Mutating a minibinder against a CopC domain-containing protein

The target is a CopC domain-containing protein from Rhodospirillales.

Target sequence: MRQKSLRNIILFLILSVAAGVPQASAHAIIVQSVPARDAVVAGPVIEVSLSYNVRIDATRSRLSLSDPTGAESRIAIATDSAPEKLTATLTDLAAGSYILHWQVLASDGHITRGDIPFTVAP

Starting binder sequence: NEEEEFANETSQEKLIRSNVENFIDDYYEENELIQEMLELAKEEKNRDKMKEKVKEYGKKSIGLKDEEILKIFIKAFSFHLIKIAKQ

Here is the predicted structure of the unmutated complex.
Amino acid sequence: MRQKSLRNIILFLILSVAAGVPQASAHAIIVQSVPARDAVVAGPVIEVSLSYNVRIDATRSRLSLSDPTGAESRIAIATDSAPEKLTATLTDLAAGSYILHWQVLASDGHITRGDIPFTVAP
Amino acid sequence: NEEEEFANETSQEKLIRSNVENFIDDYYEENELIQEMLELAKEEKNRDKMKEKVKEYGKKSIGLKDEEILKIFIKAFSFHLIKIAKQ
């Protein structure tokens, strides 16, 4: 088992750099979304809230939206989002089928991504 | 099959399952713990042990504390590993 050797090295490094303790890491998994997956919602303004199991780095995360024609555009993430959430406001949404694309950087340095289809009612 | 296994999913269950599938697809080739679980998934006799390791991974590596979320995670993760193992 090579994990014992790596663990000893990590412990030694922590003792050696007390002023610069590394951040703990965890994987991000989405646990809730607004709009819910496959929801039918009223537009033309929709509030987006994606909730994760852990803190995420919103400044290094991305949201984009595919509209009913398939055109994709970047969505601004609100700067005051809670640590475990991405929030945004979508405006001027015509009726039709959309896909919200999300990508978040978790504290473990891994990117987690997904797609949330939803429909705007006429 | 997948249709029977995931009949009557809620929106939350679909959301989590889709994310779990993407996560596994993106990282299974390089993640030692996922590789161990995938190796167990290859033979039906080992799949109970695989599910035990998926549960521990969800609790300790992912940090899931909500029991209902953990149940959704275990089901989705385990099924996707078995699907990959059959390919």
């Amino acid at each position: 088992m090579r994990q014992k050797s790596l663990r000893n090295i990590i412990l030694f490094l922590i003792l050696s750099v007390a002023a610069g303790v590394p951040q703990a890491s965890a994987h991000a998994i989405i646990v809730q979304s607004v709009p819910a997956r496959d929801a039918v919602v009223a537009g033309p303004v929709i509030e987006v809230s994606l909730s994760y199991n852990v803190r995420i780095d919103a400044t290094r995360s991305r949201l984009s939206l595919s509209d009913p024609t398939g055109a994709e555009s970047r969505i601004a993430i609100a700067t005051d989002s809670a640590p475990e959430k991405l929030t945004a406001t979508l405006t001027d949404l015509a009726a039709g089928s959309y896909i919200l694309h999300w990508q978040v950087l978790a504290s473990d340095g891994h990117i987690t991504r997904g797609d949330i289809p939803f429909t705007v009612a006429p | 099959n997948e249709e029977e296994e995931f009949a009557n999913e809620t929106s939350q269950e679909k959301l989590i399952r889709s994310n779990v599938e993407n996560f596994i697809d993106d990282y299974y080739e390089e993640n030692e713990l996922i590789q161990e679980m995938l190796e167990l998934a290859k033979e039906e006799k080992n799949r109970d042990k695989m599910k035990e390791k998926v549960k521990e991974y969800g609790k300790k590596s992912i940090g899931l504390k909500d029991e209902e979320i953990l149940k959704i995670f275990i089901k989705a993760f385990s099924f996707h590993l078995i699907k990959i193992a059959k390919q």

Every structure and binding outcome described here is computed rather than measured.

1. Ser11Tyr, in helix 2 of the binder, greatly impairs predicted binding. The serine hydrogen-bonds to the backbone of target Arg37, whereas the tyrosine variant cannot be placed on the target with confidence. A large ring may not fit so close to the target's main chain. The starting design remains the incumbent, the best design so far and the base for the next mutation.

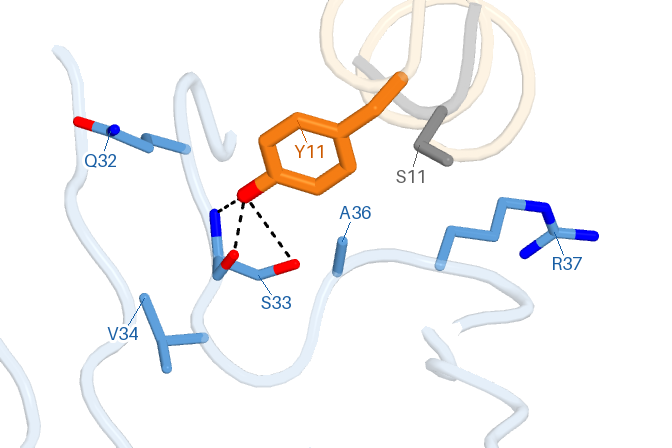
Ser11Tyr near target Ala36 and Arg37, with the old side chain in gray, the new one in orange and target residues in blue. Each close-up shows one of several predicted models, with close polar atoms joined by dashes; the text counts only contacts that most of the models share.

2. In silico, Ile16Leu should sharply lower affinity. Binder Ile16, in helix 2, rests against target Val31, and with leucine no reliable binding pose emerges. The two side chains are equal in size and similarly hydrophobic, which suggests that the position of the branch matters.

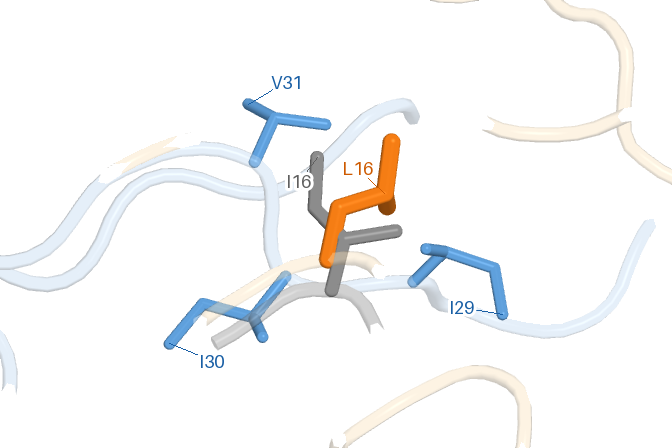
Ile16Leu beside target Ile29, Ile30 and Val31.

3. After Ile62Phe, in helix 4, predicted affinity is higher. Phenylalanine keeps the packing against target His27 and Ile29 and the hydrogen bond from its own backbone to target Asn53, and it also reaches target Ala28. Binder Ser61 gains a backbone-to-backbone hydrogen bond with target His27. The broader ring probably seats this part of the helix better on the target loop. This variant becomes the incumbent.

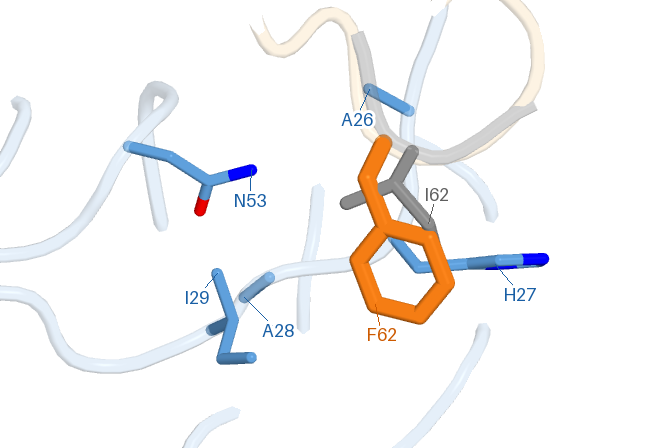
Ile62Phe with target His27, Ala28, Ile29 and Asn53, the old binder superimposed on the new pose.

4. The Gln12Arg variant shows improved binding in the prediction. Both residues hydrogen-bond from helix 2 to the backbone of target Val31. Arginine is a longer, charged donor, but the contacts themselves do not explain the gain. The mutation is carried forward with Ile62Phe.

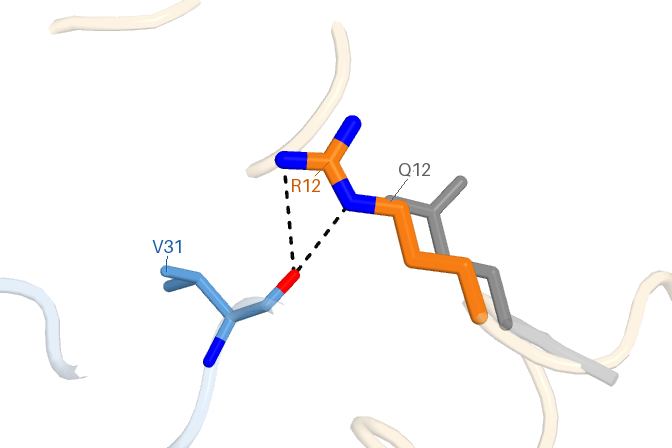
Gln12Arg next to target Val31.

5. The binder bearing Asp26Glu is expected to stick about as well as the incumbent. Either acid forms a salt bridge from helix 2 to target Arg113, so the pairing seems to tolerate an extra methylene. Binder Asn22 loses its packing against target Arg113, as does binder Phe62 against target Ala28, at no evident cost. Asp26 stays.

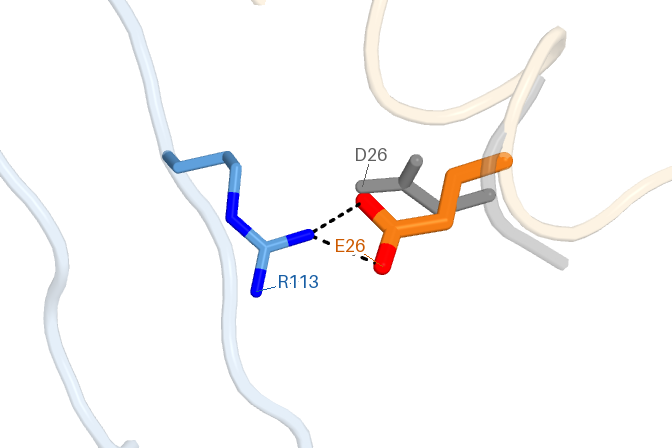
Asp26Glu next to target Arg113.

6. Ser11Phe impairs modelled binding and is dropped. The hydrogen bond to the backbone of target Arg37 gives way to packing against target Ala36 and Asp38, while binder Val20 gains contact with target Ile29. The added packing apparently cannot replace a small polar residue against this loop.

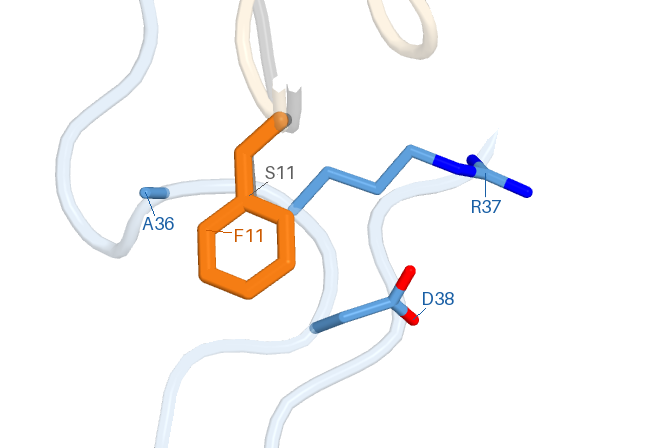
Ser11Phe beside target Ala36, Arg37 and Asp38.

7. In silico, Ile16Tyr should lower affinity by a wide margin. Tyrosine spreads over target Ile29, Ile30 and Val31, where isoleucine meets only Val31, and binder Ser61 gains packing against target His27. However, binder Ile69 loses target Val31 and binder Phe73 loses target Ile29. The ring may make its contacts at the expense of the surrounding fit.

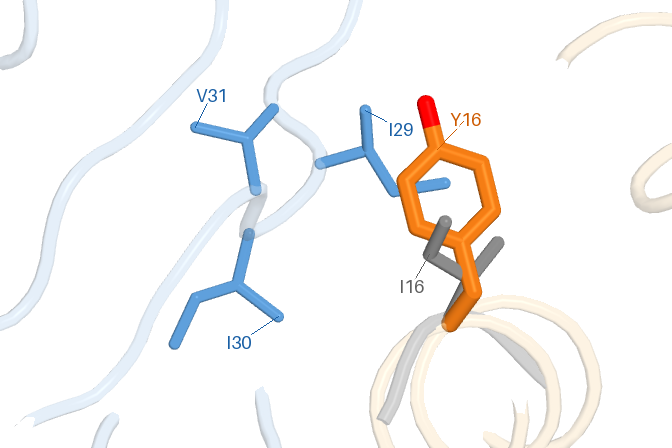
Ile16Tyr with target Ile29, Ile30 and Val31, the old binder superimposed on the new pose.

8. After Leu15Trp, computed affinity is far lower. Binder Leu15, in helix 2, nestles among target Ile30, Gln32, Ser33 and Ile116. Tryptophan leaves the complex without a dependable pose, plausibly because the indole is too large for that space.

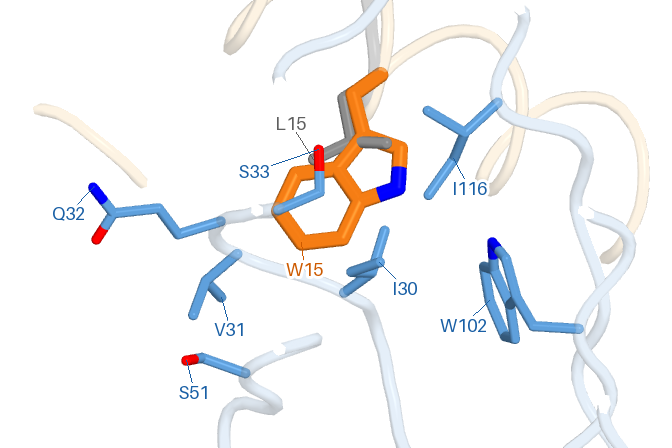
Leu15Trp among target Ile30, Gln32, Ser33 and Ile116, the variant superimposed on the earlier design's pose.

9. The Lys65His variant shows essentially unchanged predicted binding. Neither residue at this binder loop position makes a lasting contact with the target, which fits the lack of effect. The incumbent keeps Lys65.

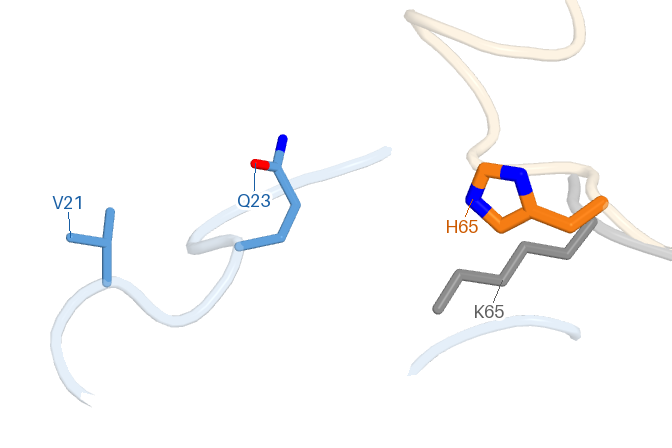
Lys65His shown with target Val21 and Gln23.

10. The binder bearing Leu15Phe is predicted to stick far worse than the incumbent. Leucine's fit against target Ile30, Gln32, Ser33 and Ile116 gives way to an uncertain pose. As with tryptophan, hydrophobicity is not enough, and a rigid ring seems ill suited to the site.

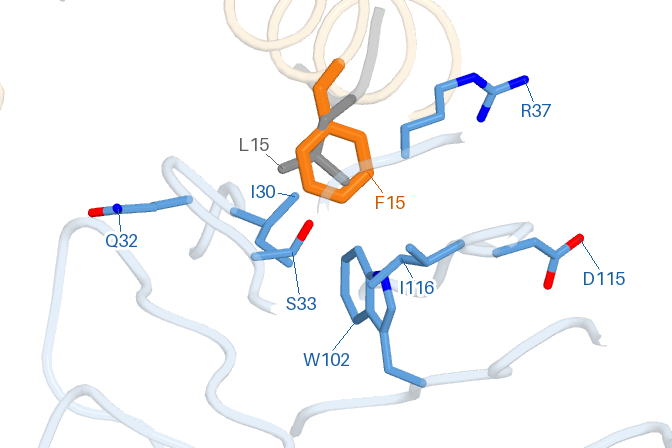
Leu15Phe among target Ile30, Gln32, Ser33 and Ile116.

11. Tyr57Phe, in helix 4, hardly moves predicted binding. Removing the hydroxyl removes a hydrogen bond to target His27, and the remaining ring only grazes that residue. The bond appears to add little, perhaps because water can substitute for it. Tyr57 is retained.

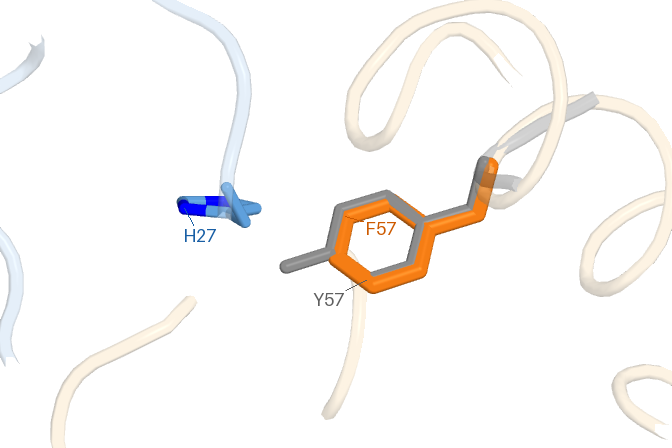
Tyr57Phe next to target His27.

12. In silico, Asn19His should not appreciably alter affinity. From helix 2, both residues lie against target Ile29, Ile30 and Trp102 and hydrogen-bond to the Ile30 backbone. Histidine adds packing and a hydrogen bond with target Thr112, but these bring no clear benefit, and the mutation is not adopted.

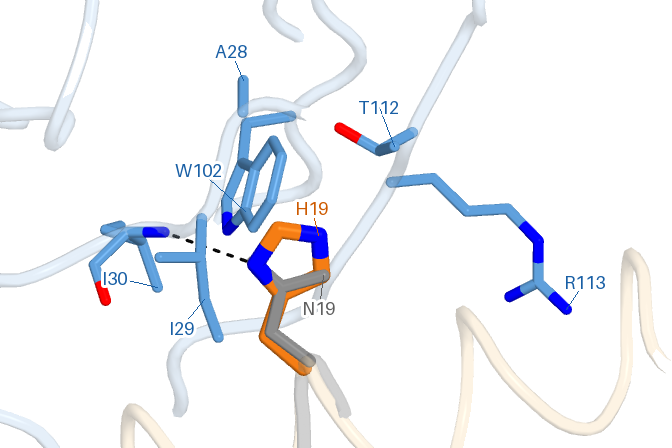
Asn19His with target Ile29, Ile30, Trp102 and Thr112.

13. After Ile16Lys, expected affinity is much lower. In place of isoleucine's contact with target Val31, there is no well-defined complex. Burying a charge against a hydrophobic strand residue is probably costly, although the leucine and tyrosine variants suggest that losing isoleucine's shape is harmful in itself.

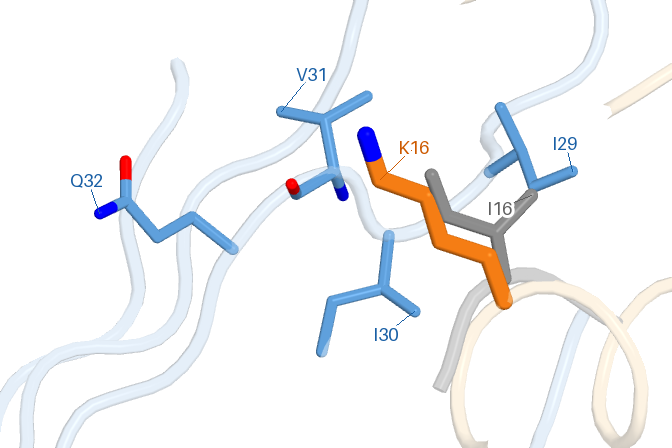
Ile16Lys near target Ile29, Ile30, Val31 and Gln32, the variant superimposed on the earlier design's pose.

14. The Ser61Asp variant shows about the same modelled binding as the incumbent. This helix 4 position bonds to target His27 through the two backbones, and aspartate preserves that hydrogen bond. This is likely why the side-chain swap matters little. Ser61 stays.

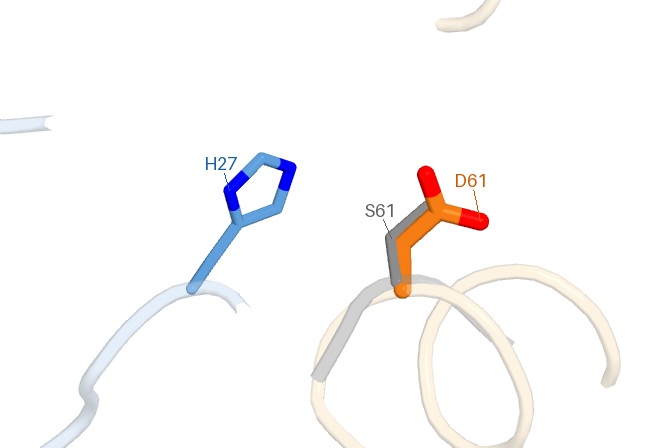
Ser61Asp next to target His27.

15. The binder bearing Ser11Glu is expected to stick worse than the incumbent. It gives up the hydrogen bond to the backbone of target Arg37 and places a negative charge near target Asp38. Repulsion may contribute, but tyrosine and phenylalanine also do poorly here, so the common cause is probably the loss of the small serine.

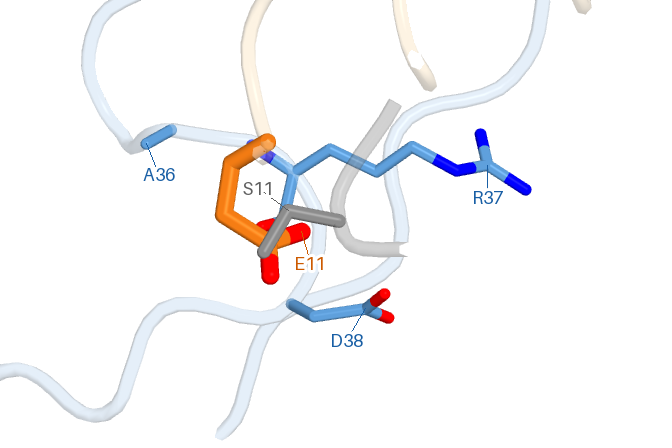
Ser11Glu beside target Ala36, Arg37 and Asp38.

16. Leu15Glu impairs predicted binding. Glutamate still touches target Ile30 and Ile116 and gains a salt bridge with target Arg37, but it no longer packs against target Gln32 and Ser33. Its flexible chain may fit more easily than the more damaging aromatic rings, yet the ion pair seemingly cannot repay the lost packing and the cost of a charge beside two isoleucines.

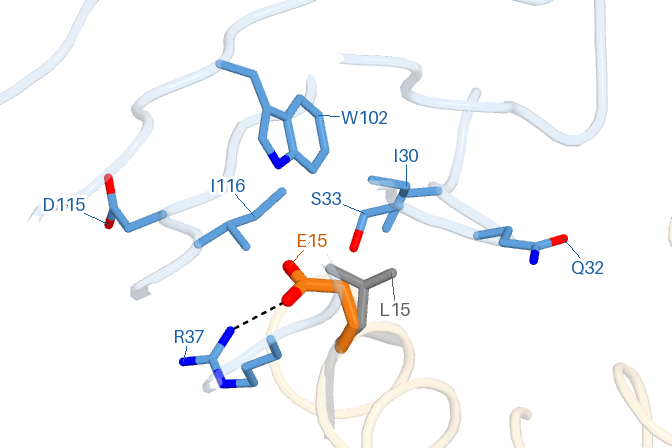
Leu15Glu with target Ile30, Gln32, Ser33, Arg37 and Ile116.

17. In silico, Asn19Ser should raise affinity. Serine keeps the contact with target Ile29 and the hydrogen bond to the target Ile30 backbone, but sheds the packing against target Ile30 and Trp102. Binder Lys14 also loses its salt bridge with target Asp38, and binder Phe62 and Phe73 lose contact with target Ala28 and Ile29, respectively. These losses do not explain the gain, though a shorter side chain might make the same hydrogen bond with less strain. This variant becomes the incumbent.

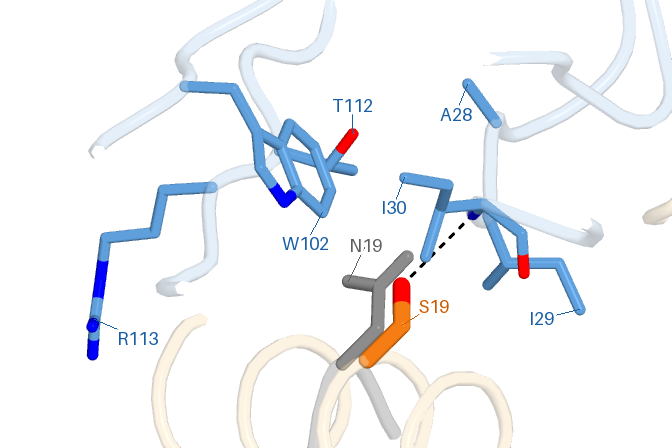
Asn19Ser with target Ile29, Ile30 and Trp102.

18. After Leu64Pro, predicted affinity is far lower. Leucine in this binder loop leans on target Asn53, whereas proline makes no stable contact. Binder Ser19 loses target Ile29 and its bond to the target Ile30 backbone, and binder Ser61 loses its backbone bond with target His27. Binder Ser19, Phe23 and Ser61 instead pick up target Trp102, His110 and Asn53, respectively. Proline's restricted backbone may reshape the loop and shift the whole interface.

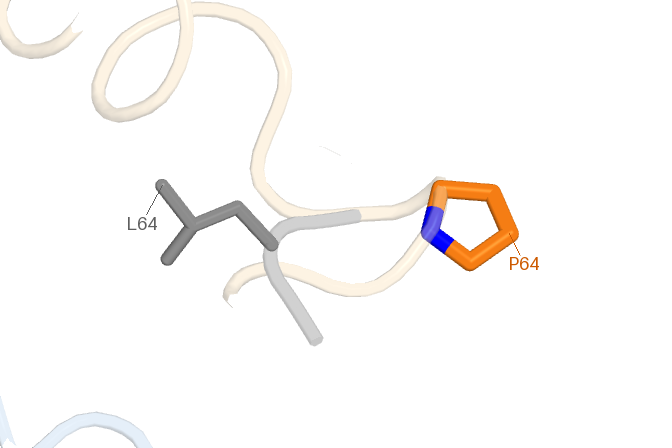
Leu64Pro with the old binder superimposed on the new pose and no target residue near enough to draw.

19. The Tyr27Leu variant shows roughly unchanged computed binding. Tyrosine, in helix 2, lies against target His110 and hydrogen-bonds to the backbone of target Ile111. Leucine only brushes His110, and binder Phe23 loses contact with target Thr112. These interactions appear dispensable, but with nothing gained the incumbent keeps Tyr27.

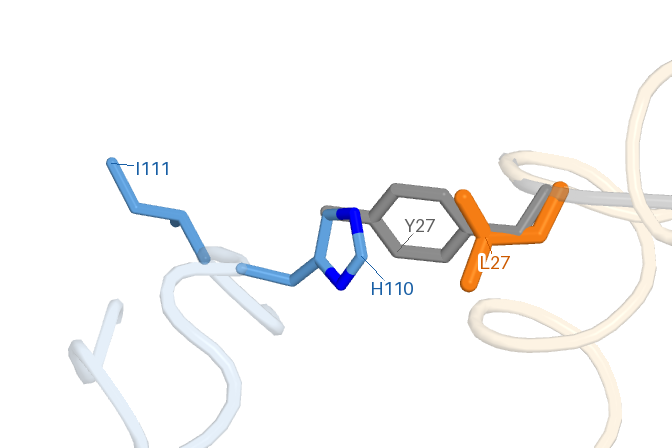
Tyr27Leu beside target His110 and Ile111.

The best design carries Gln12Arg, Asn19Ser and Ile62Phe. It has a confidently modelled interface and is predicted to bind far better than the starting design.

Final binder sequence: NEEEEFANETSREKLIRSSVENFIDDYYEENELIQEMLELAKEEKNRDKMKEKVKEYGKKSFGLKDEEILKIFIKAFSFHLIKIAKQ

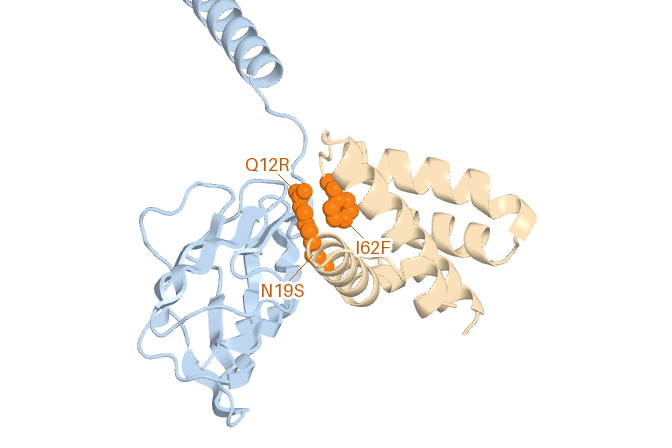
The final complex, with the target in pale blue, the binder in pale orange and the side chains that differ from the start as orange spheres.

The predictions favor a binder whose helix 2 fits closely along target Ile29 to Ser33. That means binder Leu15 against target Ile30 and Ile116, and binder Ile16 against target Val31, both aliphatic and apparently specific in shape. Around them, the preferred binder residues are a small serine at 11 beside target Arg37, and arginine at 12 and serine at 19 to hydrogen-bond with the target backbone. Against the target loops bearing His27 and Asn53, the predictions favor an aromatic ring at binder position 62 and leucine over proline at 64.

Binder positions 26, 27, 57, 61 and 65 each tolerate the one substitution tried. The changes to avoid, according to the predictions, are aromatic or acidic residues at 11 and 15, leucine, tyrosine or lysine at 16, and proline at 64. Extra contacts alone are a poor guide to predicted affinity for this target.